Substitutions in an antibody against an archaeal AsnC/Lrp protein

The surface this antibody covers consists mainly of two helices and the loops that follow them, with hydrophobic side chains lying among charged and polar ones. It belongs to an archaeal protein containing the ligand-binding domain of the AsnC/Lrp transcription regulators. Every structure and binding change here comes from a computer prediction, and none is measured.

Target sequence: MRAYILITTKPGTSEEIVKALKTLKDIKGVVQADSVYGRFDVIVTIEAENLEEITKLVYNVIEKIPNIIHTETALALFR

Starting antibody variable domains: VH: EVQLQESGPSLVKPSQTLSLTCSVTGDSVTDDDWNWIRKFPGNKLEYMGYISKRGDTFYNPSLESRISITRDTSKNQYYLQLNSVTTEDTATYFCARLQIVLEGSYWGQGTTLTVSS VL: QAVVTQESALTTSPGETVTLTCRSSTGAVTSSNLANWVQEKPDHLFTGLIGGTSYRFPGVPARFSGSLIGDKAALTITGAQTEDEAIYFCALDYNYVYVFGGGTKLTVL

Structure prediction before any mutation:
Amino acid sequence: MRAYILITTKPGTSEEIVKALKTLKDIKGVVQADSVYGRFDVIVTIEAENLEEITKLVYNVIEKIPNIIHTETALALFR
Amino acid sequence: EVQLQESGPSLVKPSQTLSLTCSVTGDSVTDDDWNWIRKFPGNKLEYMGYISKRGDTFYNPSLESRISITRDTSKNQYYLQLNSVTTEDTATYFCARLQIVLEGSYWGQGTTLTVSS
Amino acid sequence: QAVVTQESALTTSPGETVTLTCRSSTGAVTSSNLANWVQEKPDHLFTGLIGGTSYRFPGVPARFSGSLIGDKAALTITGAQTEDEAIYFCALDYNYVYVFGGGTKLTVL
Repeated sequence: MRAYILITTKPGTSEEIVKALKTLKDIKGVVQADSVYGRFDVIVTIEAENLEEITKLVYNVIEKIPNIIHTETALALFR
Repeated sequence: EVQLQESGPSLVKPSQTLSLTCSVTGDSVTDDDWNWIRKFPGNKLEYMGYISKRGDTFYNPSLESRISITRDTSKNQYYLQLNSVTTEDTATYFCARLQIVLEGSYWGQGTTLTVSS
Repeated sequence: QAVVTQESALTTSPGETVTLTCRSSTGAVTSSNLANWVQEKPDHLFTGLIGGTSYRFPGVPARFSGSLIGDKAALTITGAQTEDEAIYFCALDYNYVYVFGGGTKLTVL
């Protein structure tokens, strides 16, 4: 299953966070990280077997990165 | 600069509850994950658990029946409680902000707590 | 419960390269274990060196590097210095919780 983690960061930190996520890219399930302009600052694409694995990546990897204020998870239903 | 300082009693009797406070400056307890770690006589470290920026808690399974980690956002503090202590809980207790990338880890100075009659 | 195993002691000399290892009882160490390396010096002075397997924290000397070697996490000190004499702990993440190894006492003579 695929999910998009929609991330709000402290101002001026999104590029640094994307670089940090790329350092961790070998972690199973992390597909891509992009700095974006809009309501959110970073979008991380995850592919995992189930919701439990997605939740682990959010808590264990993404939310352990400094300067992340808030995350929201969007599950892909149709592709 | 982030700083952490442990405080609490240095002596607790067996079967009582150990309670410690970590005071945080330079960061908010709602902005990061906050950890408790202890070091036993003989230099063994045990990770005890953490409270997340969302307020969710995650505990070492070996302690799960006895441990509670809480926080007070108005005081910028987080707390450790360990119930039903024995002499085997004698250790130096550390609060810490652990990171996996970007910023380094910050550890308190540690506070030694002895469980004895 | 997972057990994390490190060499109990290693001896090296100034200028030499030394590698400390970190083994998991549950199988090969992977990037998902988020291997974390900390240095302890006297007075309970803990300094984080490496996070996320290979990320060297700011202020940590470039001679320290983290990696996966075979089935283990590894901390390599390239050109050891006398001030690197310390105890080195690794921690591996298992389902939201770290497990520390027993620590490696590094002596630099």

Heavy-chain residues carry the prefix H:, light-chain residues carry L:, and target residues have no prefix. Numbering is sequential along each chain and follows no antibody scheme. Each variant is built on the running best and compared with it.

For H:Glu103Lys, predicted affinity goes up. This residue in the third heavy-chain loop, CDR-H3, rests against Pro66 both before and after the charge reversal. Elsewhere, H:Lys53 gains a hydrogen bond to the Ile65 backbone, while H:Arg54 loses its hold on Tyr59 and Thr71. These mixed changes do not explain the gain. The variant becomes the running best.

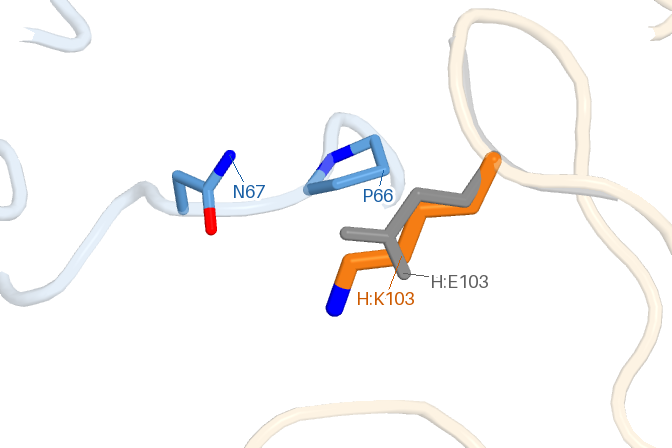
H:Glu103Lys beside Pro66 and Asn67, with the old side chain in gray, the new one in orange and target residues in blue. Each close-up shows one of several predicted models, with close polar atoms joined by dashes; the discussion ignores those that don't recur across predictions.

The next substitution is L:Leu34Arg, and predicted binding worsens sharply. The leucine, in CDR-L1, only grazes Ile27, Asn60 and Val61, yet with arginine the antibody cannot be placed reliably on the target. A long, charged side chain probably fits poorly in this partly hydrophobic spot. Leucine stays.

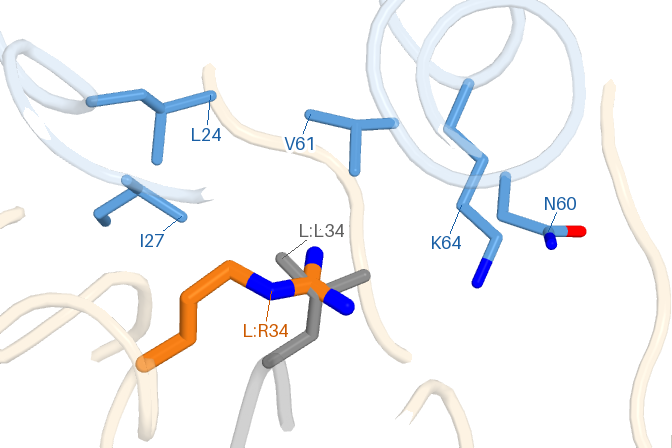
L:Leu34Arg among Leu24, Ile27, Asn60, Val61 and Lys64.

The L:Asn95Asp variant is expected to bind about as well as the running best. The asparagine in CDR-L3 brushes Lys56 and Asn60, whereas aspartate forms a salt bridge with Lys56. An exposed ion pair may gain little because both partners already interact well with water. The running best is unchanged.

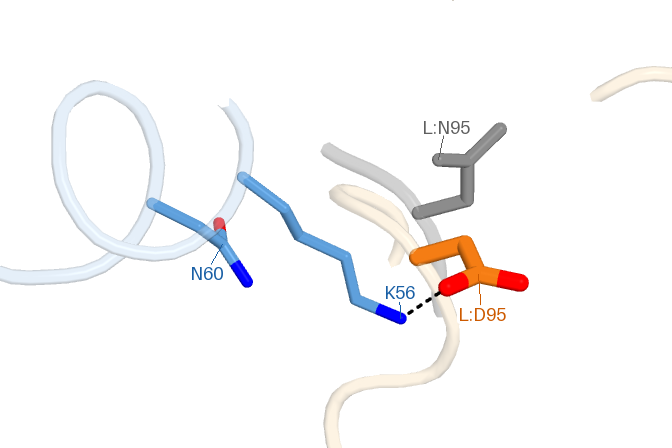
L:Asn95Asp with Lys56 and Asn60.

When you put H:Asp31Gln + H:Lys103Trp into the binder, predicted affinity falls steeply. No trustworthy arrangement of the complex emerges. Glutamine removes the CDR-H1 charge that pairs with Lys10, and tryptophan adds a bulky ring where lysine meets Pro66. Either could be responsible, and neither is kept.

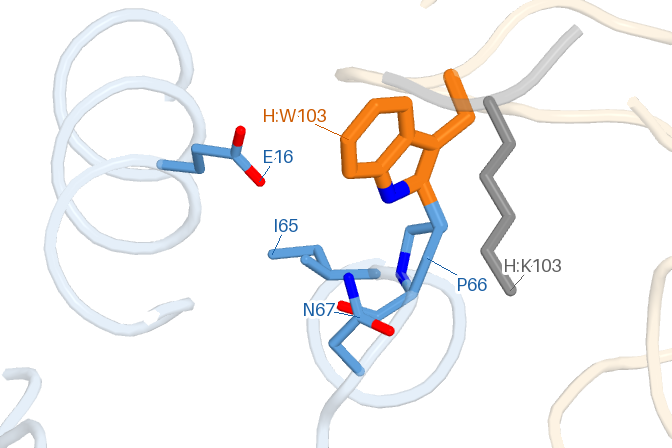
H:Lys103Trp near Glu16, Ile65, Pro66 and Asn67.

As a result of H:Tyr50Phe + L:Ser31Lys + L:Tyr96Leu, some predicted affinity is lost. In CDR-H2, H:Phe50 makes only glancing contact with Lys64, against which the tyrosine rests. L:Lys31 gains a salt bridge to Asp26 but gives up the serine's contact with Ile27. L:Leu96 retains Tyr59 and Asn60 but no longer reaches Lys56. Lys64 also switches partners, from L:Asp93 to H:Asp33. The lost packing may outweigh the new charge pairing, and the set is dropped.

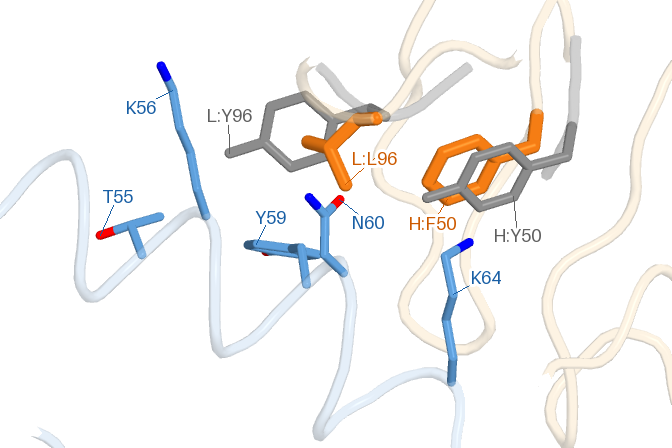
L:Tyr96Leu and H:Tyr50Phe near Lys56, Tyr59, Asn60 and Lys64.

For H:Ile100Met + H:Val101Trp, predicted affinity is far down. At the tip of CDR-H3, the isoleucine lies against Val61 and Lys64, and the valine against Ala20, Leu24 and Ile65. With the replacements, the position of the antibody becomes uncertain. Both are still hydrophobic, which suggests that size and shape matter in this patch between the helices. The original pair stays.

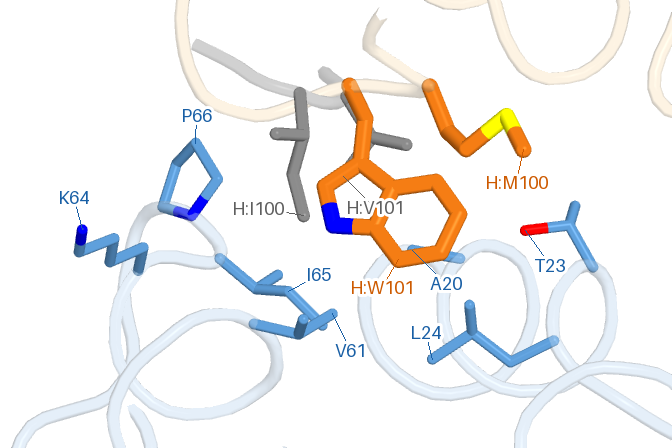
H:Val101Trp and H:Ile100Met near Ala20, Leu24, Val61, Lys64 and Ile65.

Next comes H:Ser52Arg + L:Asp93Leu + L:Asn95Asp, and predicted binding improves. The serine in CDR-H2 has no lasting contact, whereas arginine is long enough to lie along Tyr59 and pair with Glu63. L:Leu93 sits against Asn60, giving up the aspartate's hydrogen bond there and its salt bridge to Lys64. That lysine now pairs with H:Asp33 and hydrogen-bonds to the H:Leu98 backbone. L:Asp95 pairs with Lys56 and bonds to Asn60 through its backbone. Because L:Asn95Asp alone changes little, the gain probably involves the other substitutions or the combination. All three enter the running best.

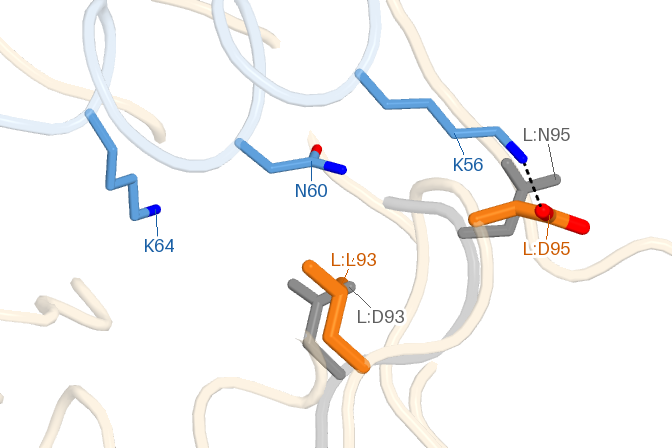
L:Asn95Asp and L:Asp93Leu with Lys56, Asn60 and Lys64.

The H:Arg54Lys + L:Asp95Gly + L:Tyr96Gly variant is predicted to bind much less tightly than the running best. Lysine keeps the positive charge, but loses the arginine's salt bridge to Glu63 and hydrogen bond to Thr71. The glycines abandon Lys56 and Tyr59 and merely skim Asn60. Stripping contacts from two loops plausibly explains the fall, though the blame cannot be divided. The set is discarded.

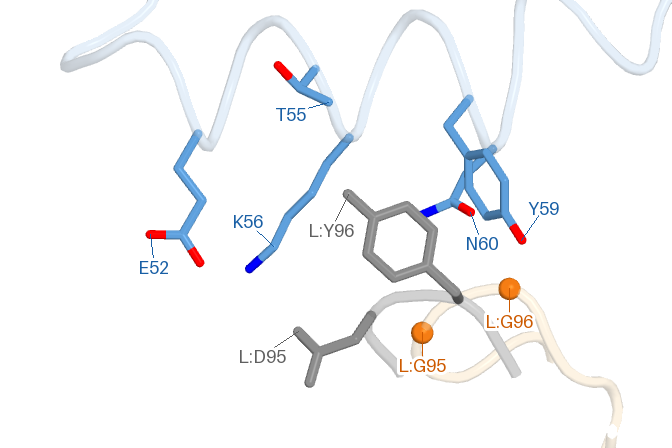
L:Tyr96Gly and L:Asp95Gly opposite Glu52, Lys56, Tyr59 and Asn60.

When you introduce H:Gln99His + L:Val29Ile + L:Leu93Trp, modelled affinity drops a long way. Histidine preserves the contact with Pro66, and L:Ile29, like the valine, makes no steady contact. Tryptophan adds a hydrogen bond to Asn60 and reaches Lys64, but H:Asp33 loses its salt bridge to that lysine. H:Lys53 and H:Arg54 lose hydrogen bonds, and H:Lys103 ends up near the like-charged Lys10. Local gains may come at the cost of fit elsewhere. None of these is retained.

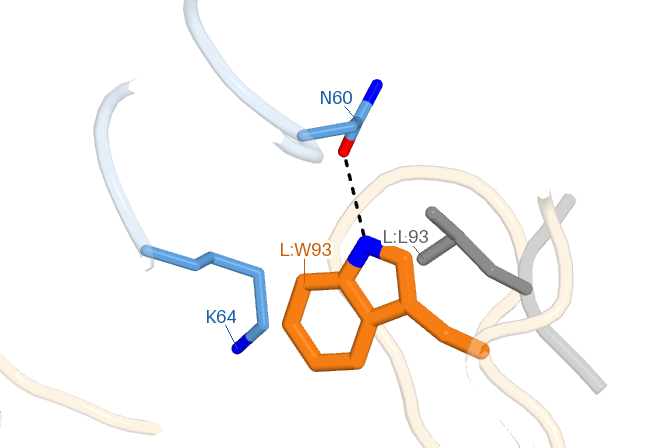
L:Leu93Trp with Asn60 and Lys64.

As a result of H:Asp33Pro + L:Ser32Asp + L:Tyr96Gly, much predicted affinity is lost. The complex has no dependable model. Proline removes the charge that pairs with Lys64 and constrains the CDR-H1 backbone. Aspartate adds charge where serine brushes Ile27 and Lys28, and glycine removes the ring covering Lys56 and Tyr59. Any of these could contribute, and the running best stands.

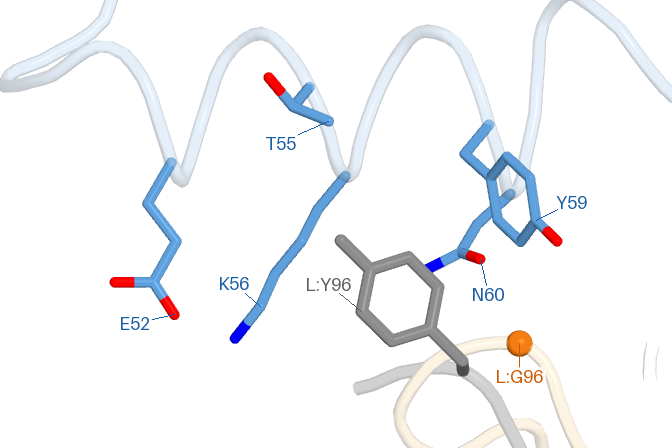
L:Tyr96Gly opposite Glu52, Lys56, Tyr59 and Asn60.

For L:Tyr94Asp, predicted affinity stays about level. Neither side chain at this CDR-L3 position touches the target steadily, which probably explains the tolerance. Neighbouring L:Asp95 loses its packing against Lys56 and approaches the like-charged Glu52, with little apparent cost. Tyrosine is kept.

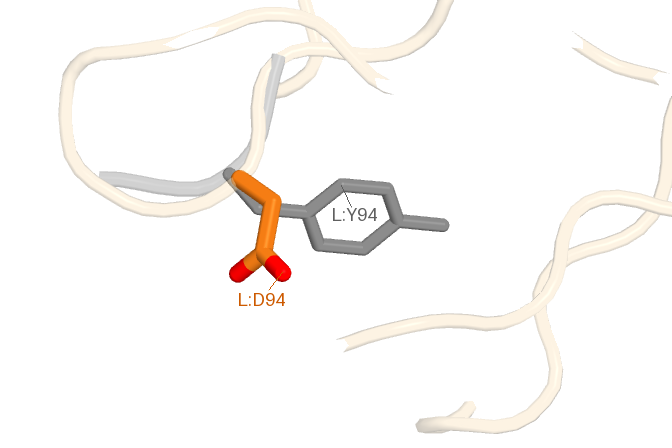
L:Tyr94Asp, with no target residue close enough to be drawn.

The next pair is H:Asp31Tyr + H:Phe58Met, and predicted binding worsens greatly. Tyrosine exchanges the salt bridge to Lys10 for a faint contact. Methionine, in CDR-H2, still meets Tyr59 but cannot offer the contact of one aromatic ring with another. Contacts with Val61, Lys64 and Pro66 also disappear elsewhere. Either substitution may unsettle the fit, and both are dropped.

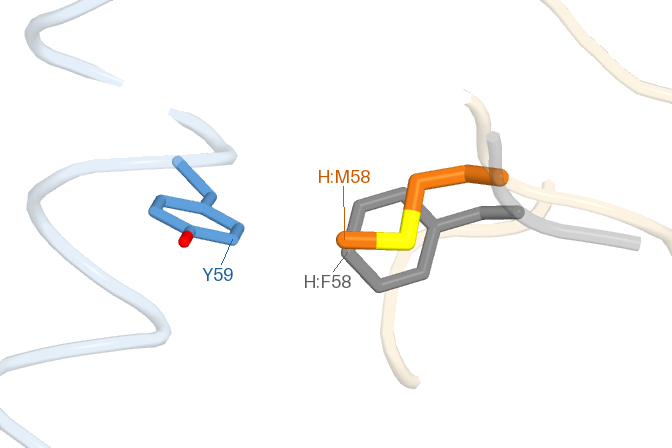
H:Phe58Met beside Tyr59.

The L:Asp95Ile + L:Tyr96Asn variant is expected to bind far more weakly than the running best. Isoleucine keeps the backbone hydrogen bond to Asn60, which needs no particular side chain, but loses the salt bridge to Lys56. Asparagine leaves Lys56 and Tyr59 and only grazes Asn60. Uncovering this helix face probably contributes to the loss, and the pair is not adopted.

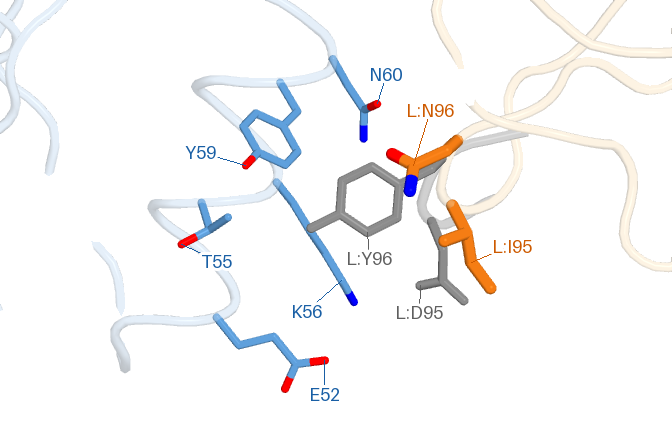
L:Tyr96Asn and L:Asp95Ile opposite Glu52, Lys56, Tyr59 and Asn60.

When you put L:Tyr55Asn into the binder, predicted affinity holds. In CDR-L2, the tyrosine's light touch on Thr23 becomes a hydrogen bond, and H:Gln99 gains a bond to the Lys64 backbone. Such bonds may do little more than replace bonds to water. The running best keeps its tyrosine.

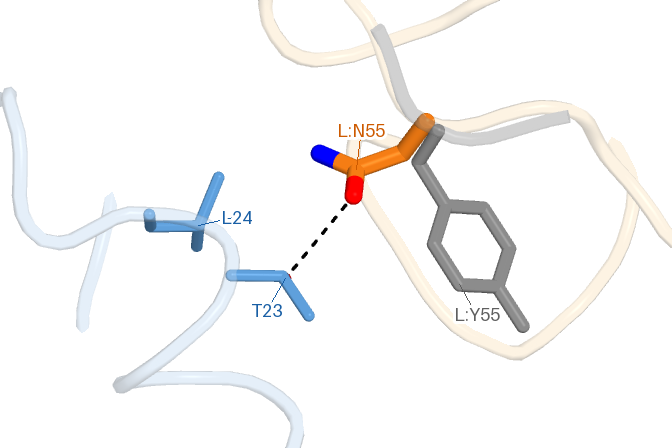
L:Tyr55Asn with Thr23 and Leu24.

As a result of H:Leu102Gly + H:Gly104Ser, predicted affinity is gained. The leucine contacts Glu16, Ala20 and Pro66, whereas glycine only skims Pro66. Neither residue at H:104 makes steady contact. H:Val101 now also reaches Thr23, and L:Ser31 shifts its backbone partner from Ile27 to Lys25. The contacts alone do not explain the improvement, although moving the flexible glycine may help CDR-H3 settle. Both substitutions are carried forward.

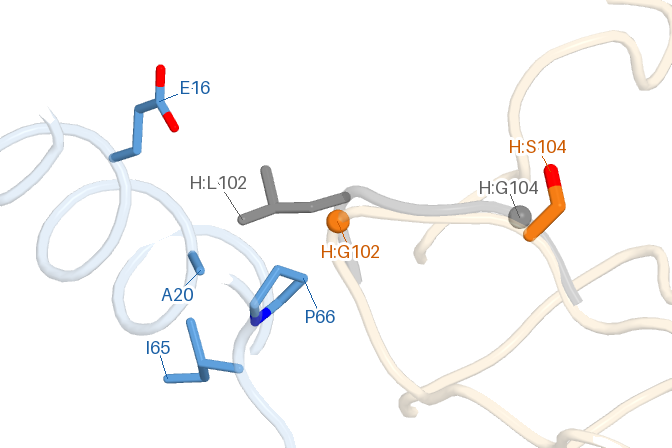
H:Leu102Gly and H:Gly104Ser near Glu16, Ala20, Ile65 and Pro66.

The best design overall carries H:Ser52Arg + H:Leu102Gly + H:Glu103Lys + H:Gly104Ser + L:Asp93Leu + L:Asn95Asp. It is predicted to bind far better than the start, with a confidently modelled interface.

Final sequences: VH: EVQLQESGPSLVKPSQTLSLTCSVTGDSVTDDDWNWIRKFPGNKLEYMGYIRKRGDTFYNPSLESRISITRDTSKNQYYLQLNSVTTEDTATYFCARLQIVGKSSYWGQGTTLTVSS VL: QAVVTQESALTTSPGETVTLTCRSSTGAVTSSNLANWVQEKPDHLFTGLIGGTSYRFPGVPARFSGSLIGDKAALTITGAQTEDEAIYFCALLYDYVYVFGGGTKLTVL

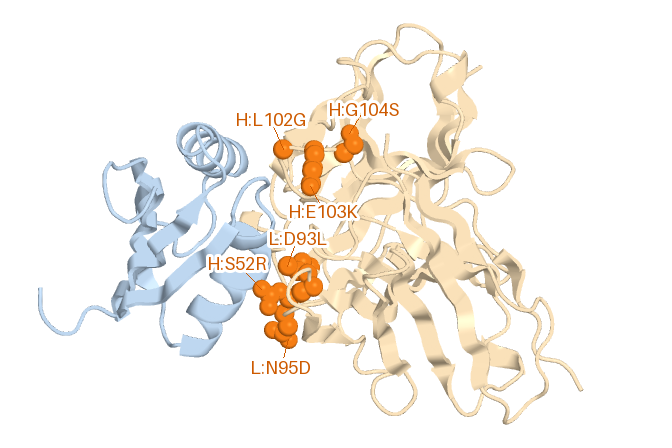
The whole final complex, with the target in pale blue, the binder in pale orange and side chains that differ from the start as orange spheres.

For this target, the predictions favor compact, branched hydrophobic side chains at H:100 and H:101, filling the patch formed by Ala20, Leu24, Val61 and Ile65. They favor aromatic rings at H:58 and L:96 against Tyr59, and leucines at L:34 and L:93 beside Asn60. Around these sit complementary charges: arginines at H:52 and H:54 for Glu63, aspartate at H:33 for Lys64, and aspartate at L:95 for Lys56. By Pro66, they prefer lysine to glutamate at H:103, together with H:Gly102 and H:Ser104. L:55 and L:94 appear more forgiving.

The clearest thing to avoid is arginine at L:34. The predictions also disfavor variants that enlarge the CDR-H3 tip, put tryptophan at H:103 or L:93, shrink L:Tyr96 or replace H:Asp31, although these changes appear only in combinations and their separate costs are unknown. An added salt bridge or hydrogen bond does not by itself ensure better predicted binding, so judge each one alongside the fit of the surrounding loops.